# Fitting a Nanobody to an Acidic Surface on a DUF3244 Protein

An exposed glutamate, with aspartates and threonines for neighbors, marks a site on the β-strands of a DUF3244 domain-containing protein from Bacteroidales. The binder modelled against it is a nanobody (VHH), numbered sequentially along its chain and not by an antibody scheme. All structures and changes in binding described here come from computation, and none has been checked by measurement.

Target sequence: MKKNKGERPRMPAMITVDCWYGNGELSIEFRDPEGECDITVTDTATGFTVTDTFDSTLPYTIYIGTPQSATITLSTEEGNTYYGEIH

Starting nanobody: QVQLVESGGGLVQAGGSLRLSCAASGSVSSNARRGWYRQAPGKQRELVATIKGDRPPGYADSVKGRFTISRDNAKNTVYLQMNSLKPEDTAVYYCRHVEIGYGTIPRYWGQGTQVTVSS

Here is the predicted structure of the unmutated complex.
């Protein structure tokens, strides 16, 4: 992956979600699963939103096309929320 | 509303096969995420298999190559074909059904069906 778009500062004990974007596809992988996860991806220019759900025990991939910029929100069954951006 | 009825559990010898069924009553969308979870005594409930839309099914590593999830949309039913069963597959198996609606994501569990694999 060329650049990590949905990233937080990397510390081994603090990093739980890896996120990659390329070729129109967004990929998400939890280091430690947190149950079911809801994902929302919003194109920040148009407001167009894609919503999905997956189980965090498995790697997850979704096609989102090539927005100029987008926000990513993850909400897990354990009650955590994660934010990312694509520029 | 969606109600879920599991069937097909039972007692089987190691190496044997079972097929679980989960029939959904009511209007179910083709976009629902459906799947199977299992819980052995003293353990946390864990994902076994999941299926949504036209995407490839997902499987826990412990069951890959032995279990297959499939669906029959005309019957609103998902199946779990379990082959090469091992004693460690013994658990209550639960059907999971998650709808994506406008502003809500209704989530449903089946009542569970016991699978017991004897050595």
């Amino acid at each position: 992956m060329k650049k990590n778009k949905g990233e937080r500062p990397r510390m081994p004990a603090m990093i739980t979600v890896d996120c990659w974007y390329g070729n129109g596809e967004l990929s998400i992988e939890f280091r430690d699963p947190e149950g079911e996860c809801d994902i929302t991806v919003t194109d920040t220019a148009t407001g167009f939103t894609v919503t999905d759900t997956f189980d965090s025990t498995l790697p997850y991939t979704i096609y989102i096309g090539t927005p100029q910029s987008a926000t990513i929100t993850l909400s897990t069954e354990e009650g955590n929320t994660y934010y990312g951006e694509i520029h | 509303q969606v109600q879920l009825v599991e069937s097909g559990g039972g007692l089987v010898q190691a190496g044997g096969s079972l097929r679980l069924s989960c029939a959904a009553s009511g209007s179910v969308s083709s976009n629902a995420r459906r799947g199977w979870y299992r819980q052995a005594p003293g353990k946390q409930r864990e994902l076994v298999a999941t299926i949504k839309g036209d995407r490839p099914p997902g499987y826990a590593d412990s069951v890959k190559g032995r279990f297959t999830i499939s669906r029959d949309n005309a019957k609103n039913t998902v199946y779990l074909q379990m082959n090469s069963l091992k004693p460690e597959d013994t658990a209550v198996y639960y059907c999971r059904h998650v709808e994506i609606g406008y502003g809500t994501i209704p989530r449903y569990w089946g009542q569970g069906t016991q699978v017991t694999v004897s050595s």

That glutamate is target E36, which initially forms salt bridges with binder R33, R96 and R107. Binder K52 and R55 pair with target D52, while the framework residues Y37 and L47 meet target D55. Each mutant carries one edit to the nanobody and is compared with the parent, the best design so far.

## 1. R107→V

R107→V gives a large predicted loss. In the parent, this CDR3 arginine bridges target E36 and D38. Valine is short and uncharged, so it can replace neither salt bridge, which may be why the mutant cannot be placed reliably on the target.

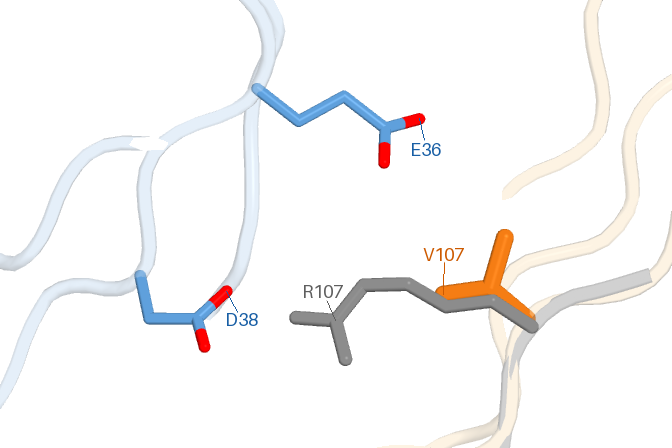
R107→V near target E36 and D38, with the mutant laid onto the parent's pose, the old side chain gray, the new one orange and target residues blue. Dashes in these pictures mark polar contacts in a single prediction; a bond that most other predictions lack is treated as absent in the text.

## 2. R33→N

The calculation strongly disfavors R33→N. This CDR1 arginine pairs with target E36 and rests against T53 and F54. Asparagine is polar but lacks both the charge and the reach, and no dependable binding arrangement emerges.

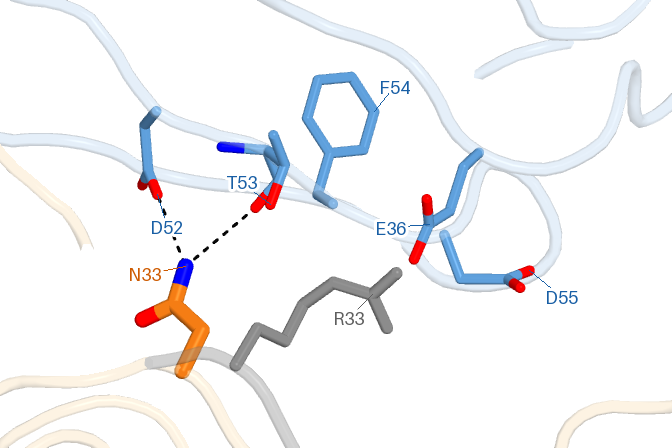
R33→N with target E36, D52, T53, F54 and D55.

## 3. G58→A

With G58→A, the mutant scores far below the parent. This CDR2 glycine only grazes target L58, yet adding a methyl group leaves the complex uncertain. Such slight contact does not explain the result; the position may lack room or need glycine's backbone freedom.

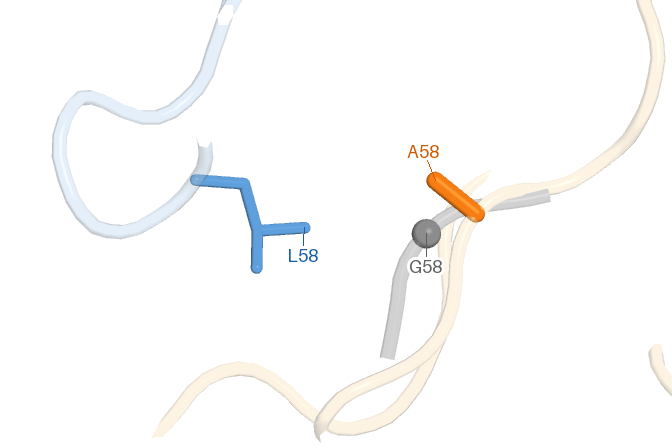
G58→A beside target L58.

## 4. R33→T

R33→T makes the modelled interaction much weaker, with no trustworthy placement. Threonine, like asparagine, offers hydrogen bonding on a short, neutral side chain. Polarity alone appears insufficient to replace arginine's pairing with target E36 and its contact with T53 and F54.

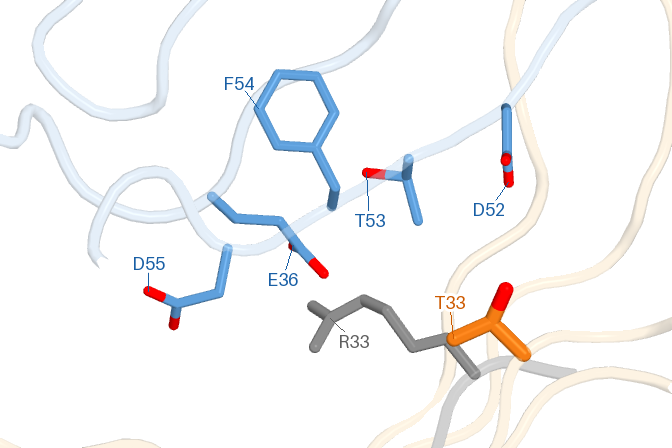
R33→T with target E36, D52, T53, F54 and D55.

## 5. P106→D

P106→D comes out ahead in the prediction and becomes the parent. Neither residue at this CDR3 position makes persistent contact with the target, so contacts do not account for the gain. Removing proline's rigid ring might let the loop present the neighboring I105 and R107 better.

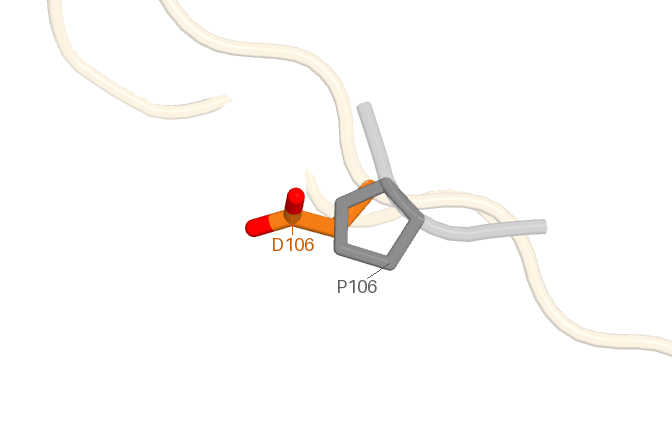
P106→D, with no target residue close enough to draw.

## 6. R55→I

R55→I leaves predicted binding about unchanged, and the parent is retained. In the current model, this CDR2 arginine hydrogen-bonds to the backbone of target T61. Isoleucine makes no lasting contact, suggesting that this bond contributes little here.

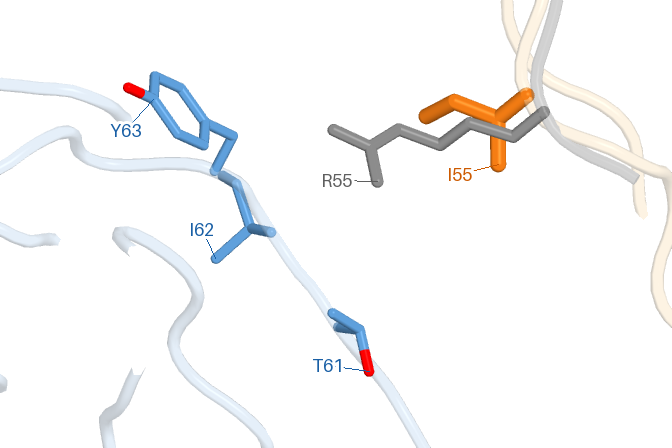
R55→I near target T61, I62 and Y63.

## 7. R33→F

A large predicted loss follows R33→F. Binder R33 now hydrogen-bonds to the backbone of target T53 while lying against T53 and F54. Phenylalanine supplies bulk but no charge or hydrogen-bond donor, and the mutant has no convincing docked position.

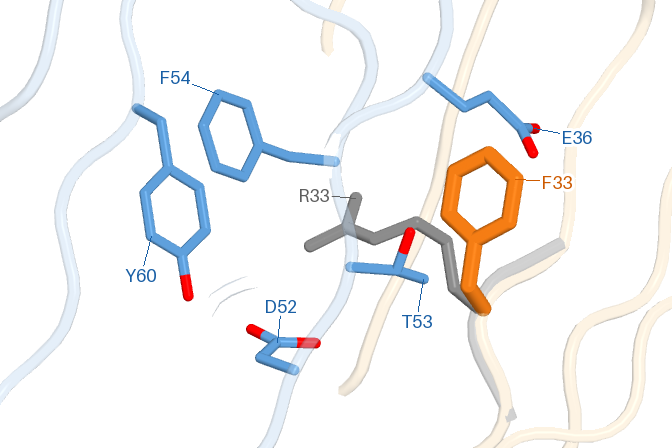
R33→F laid onto the parent's pose, with target E36, D52, T53, F54 and Y60.

## 8. R33→L

R33→L scores far below the parent. Leucine preserves the packing against target T53 and F54 but cannot make the backbone hydrogen bond, and binder Y37 loses its packing against target D55. Covering this surface with a nonpolar side chain seems not to be enough.

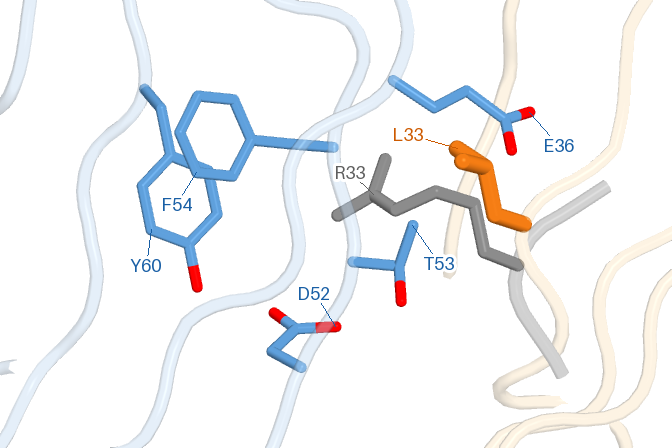
R33→L with target E36, D52, T53, F54 and Y60.

## 9. R33→K

R33→K is disfavored by the calculation, though less severely than the neutral replacements. Lysine keeps the backbone hydrogen bond and the packing at target T53 but no longer touches F54. Length and positive charge probably recover part of arginine's role, while its broad guanidinium group fits better still.

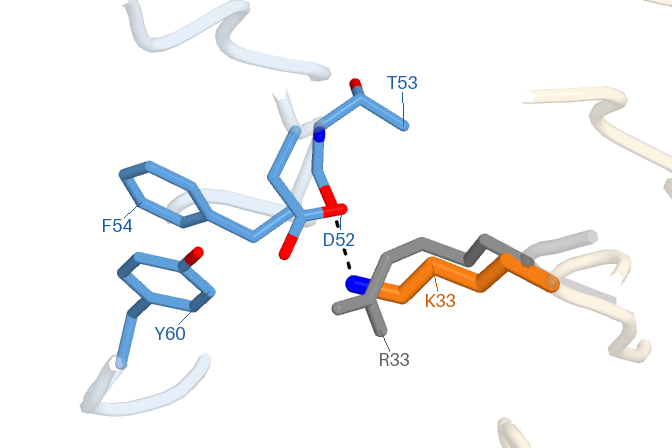
R33→K with target D52, T53, F54 and Y60.

## 10. V98→K

V98→K brings a predicted gain and is carried forward alongside P106→D. The CDR3 valine only packs against target T53. Lysine keeps that contact, adds a hydrogen bond to T53, and both lies along E36 and forms a salt bridge with it. These additions appear to outweigh the packing lost between binder R33 and target F54, and between binder Y37 and target D55.

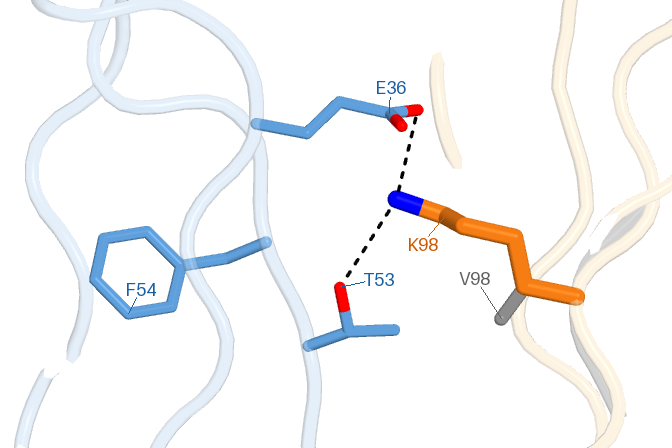
V98→K with target E36, T53 and F54.

## 11. R33→P

R33→P falls far behind in the prediction. In this parent, the arginine forms a salt bridge with target D52 besides bonding to and resting on T53. Proline has neither charge nor donor and also constrains the backbone; the resulting complex is poorly defined.

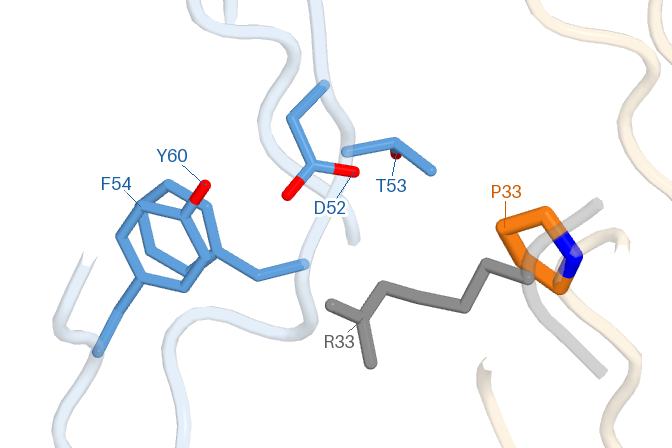
R33→P with target D52, T53, F54 and Y60.

## 12. R96→Y

The modelled interaction gets much weaker with R96→Y. The edit removes a salt bridge from CDR3 to target E36, and the mutant cannot be positioned with confidence. Even with binder K98 available, a neutral aromatic ring seems a poor substitute beside this carboxylate.

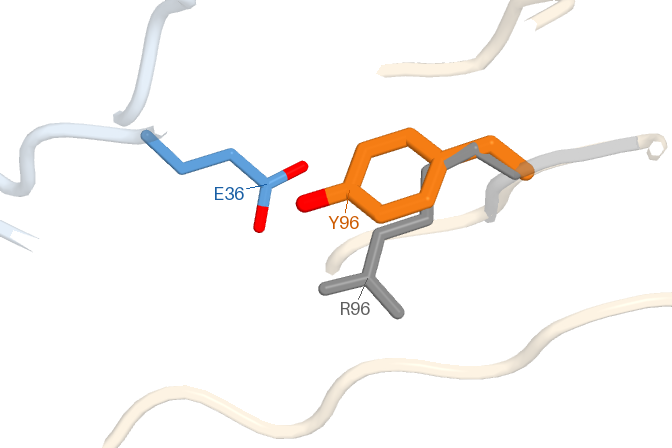
R96→Y laid onto the parent's pose, beside target E36.

## 13. R55→L

R55→L produces a large predicted loss. Binder R55 now pairs with target D52, whereas leucine holds no contact and the nanobody shifts. Binder R33 gives up target D52 and the T53 backbone for contacts with E36, F54 and the T53 side chain, and binder Y37 loses its hydrogen bond to target D55.

The similar isoleucine was tolerated when the arginine was bonding to target T61. The cost may therefore depend on which partner R55 has, although both the parent and the replacement differ between the two mutants.

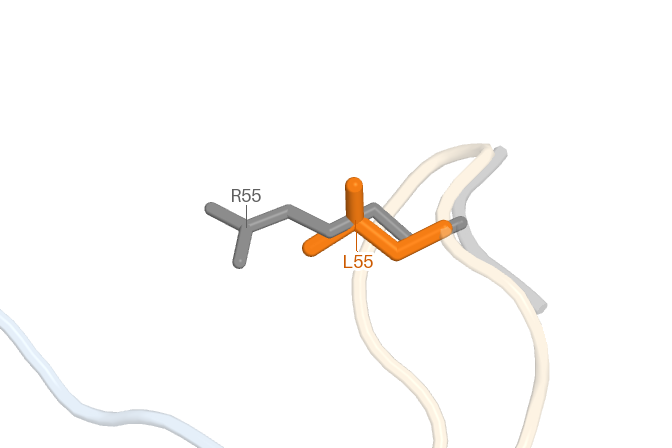
R55→L with the old binder laid onto the new pose and no target residue close enough to draw.

## 14. I100→M

The calculation strongly disfavors I100→M. This CDR3 isoleucine lies across target T51, D52 and T53, and with methionine no reliable arrangement is found. Both are hydrophobic, so isoleucine's compact, branched shape probably matters.

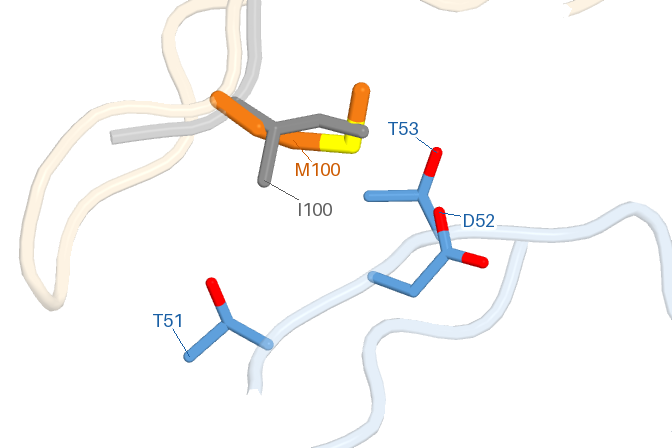
I100→M with target T51, D52 and T53.

## 15. K52→H

K52→H scores above the parent and joins the retained edits. The CDR2 lysine packs against target D52 and forms a salt bridge with it, whereas histidine makes no sustained contact. Elsewhere, binder R45 gains a salt bridge with target E77 and binder Y37 regains packing on target D55. Binder R33 loses its backbone bond to target T53, and I100 loses contact with that threonine.

The benefit is thus likely to be indirect, with the framework settling more favorably. A salt bridge in a model is not always worth preserving.

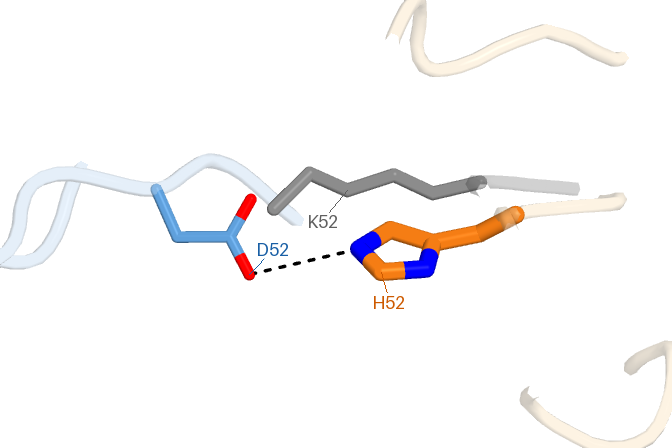
K52→H near target D52.

## 16. R107→Q

R107→Q comes out behind in the prediction. Glutamine maintains neither salt bridge to target E36 and D38, and the nanobody moves. Binder R33 switches from target D52 to E36, while binder Y37 trades hydrogen bonds with target E36 and D55 for one with E77. Together with the valine result, this points to a need for positive charge at binder position 107.

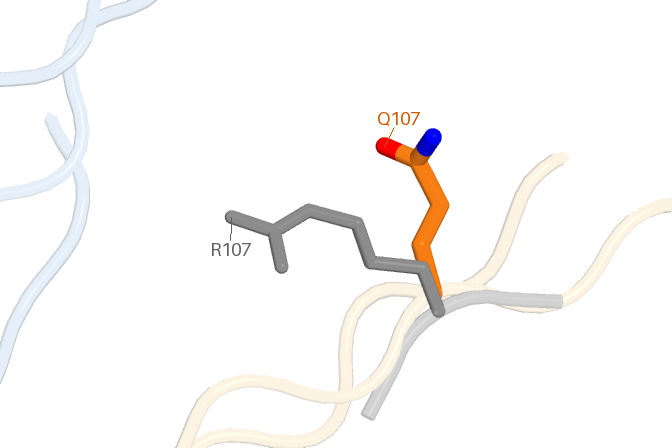
R107→Q with the old binder laid onto the new pose and no target residue close enough to draw.

## 17. G58→R

G58→R is a large predicted loss. The glycine's faint contact with target L58 gives way to an uncertain complex, as it does with alanine. Positive charge does not help everywhere, and this position may tolerate little beyond glycine.

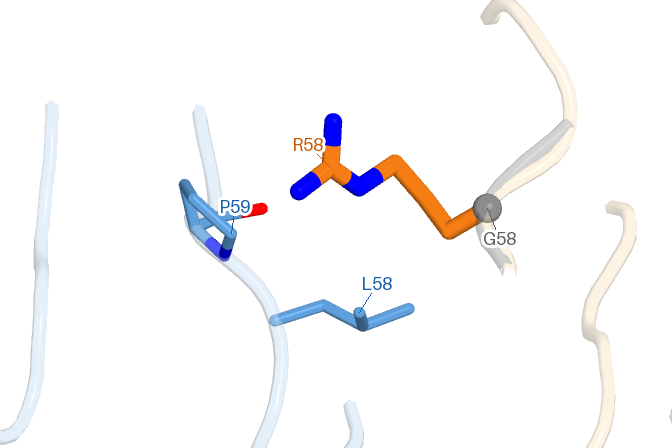
G58→R laid onto the parent's pose, near target L58 and P59.

## 18. Y59→N

Y59→N scores about level with the parent and is not adopted. Tyrosine and asparagine at this CDR2 position both merely brush target L58, so the aromatic ring appears to add little.

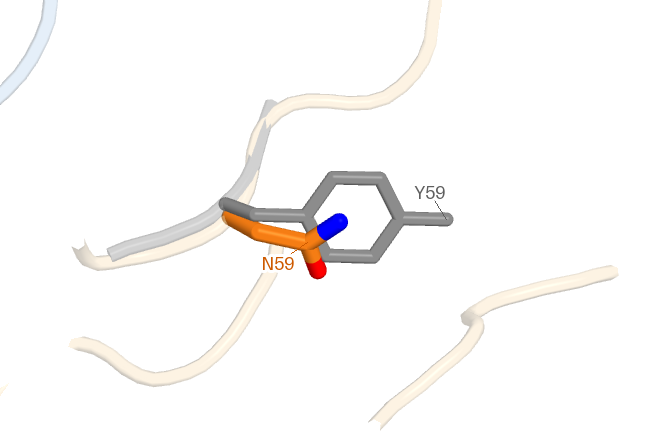
Y59→N, with no target residue close enough to draw.

## The resulting design

The best design is mutant 15, carrying K52→H + V98→K + P106→D. It scores far above the starting nanobody, and its interface is predicted with confidence.

Final nanobody: QVQLVESGGGLVQAGGSLRLSCAASGSVSSNARRGWYRQAPGKQRELVATIHGDRPPGYADSVKGRFTISRDNAKNTVYLQMNSLKPEDTAVYYCRHKEIGYGTIDRYWGQGTQVTVSS

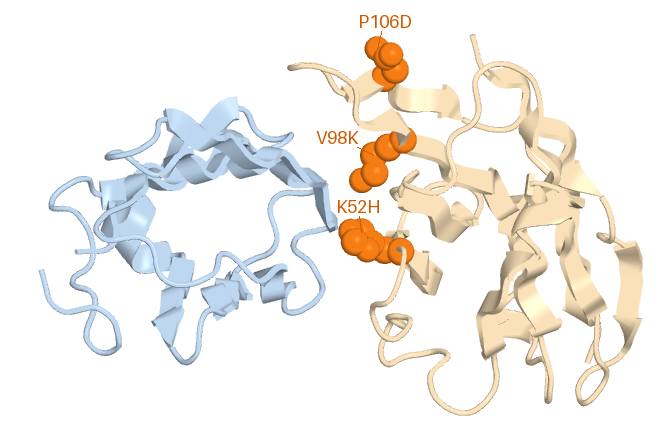
The final complex, with the target pale blue, the binder pale orange and side chains that differ from the start as orange spheres.

## What the predictions favor on this target

The predictions favor long, positively charged side chains around the target's carboxylates. Binder R96, K98 and R107 converge on target E36, and R107 also reaches D38. Binder R33, which finally pairs with target D52 and rests on T53, is preferred over every replacement tried, including lysine.

Nonpolar packing complements these charges. Binder I100 covers target T51 and D52, and I105 covers D38, T51 and T53. From the framework, Y37 bonds to target E36 and D55, L47 lies against D55 and L58, and R45 pairs with E77, though these framework residues and I105 are untested by edits. Histidine at binder position 52 and aspartate at 106 are favored without steady contacts of their own, and position 59 accepts asparagine.

The calculations argue against neutral residues at binder positions 33, 96 and 107, methionine in place of I100, and adding a side chain at G58. Binder R55 is safer kept, since the predicted cost of replacing it ranges from negligible to large.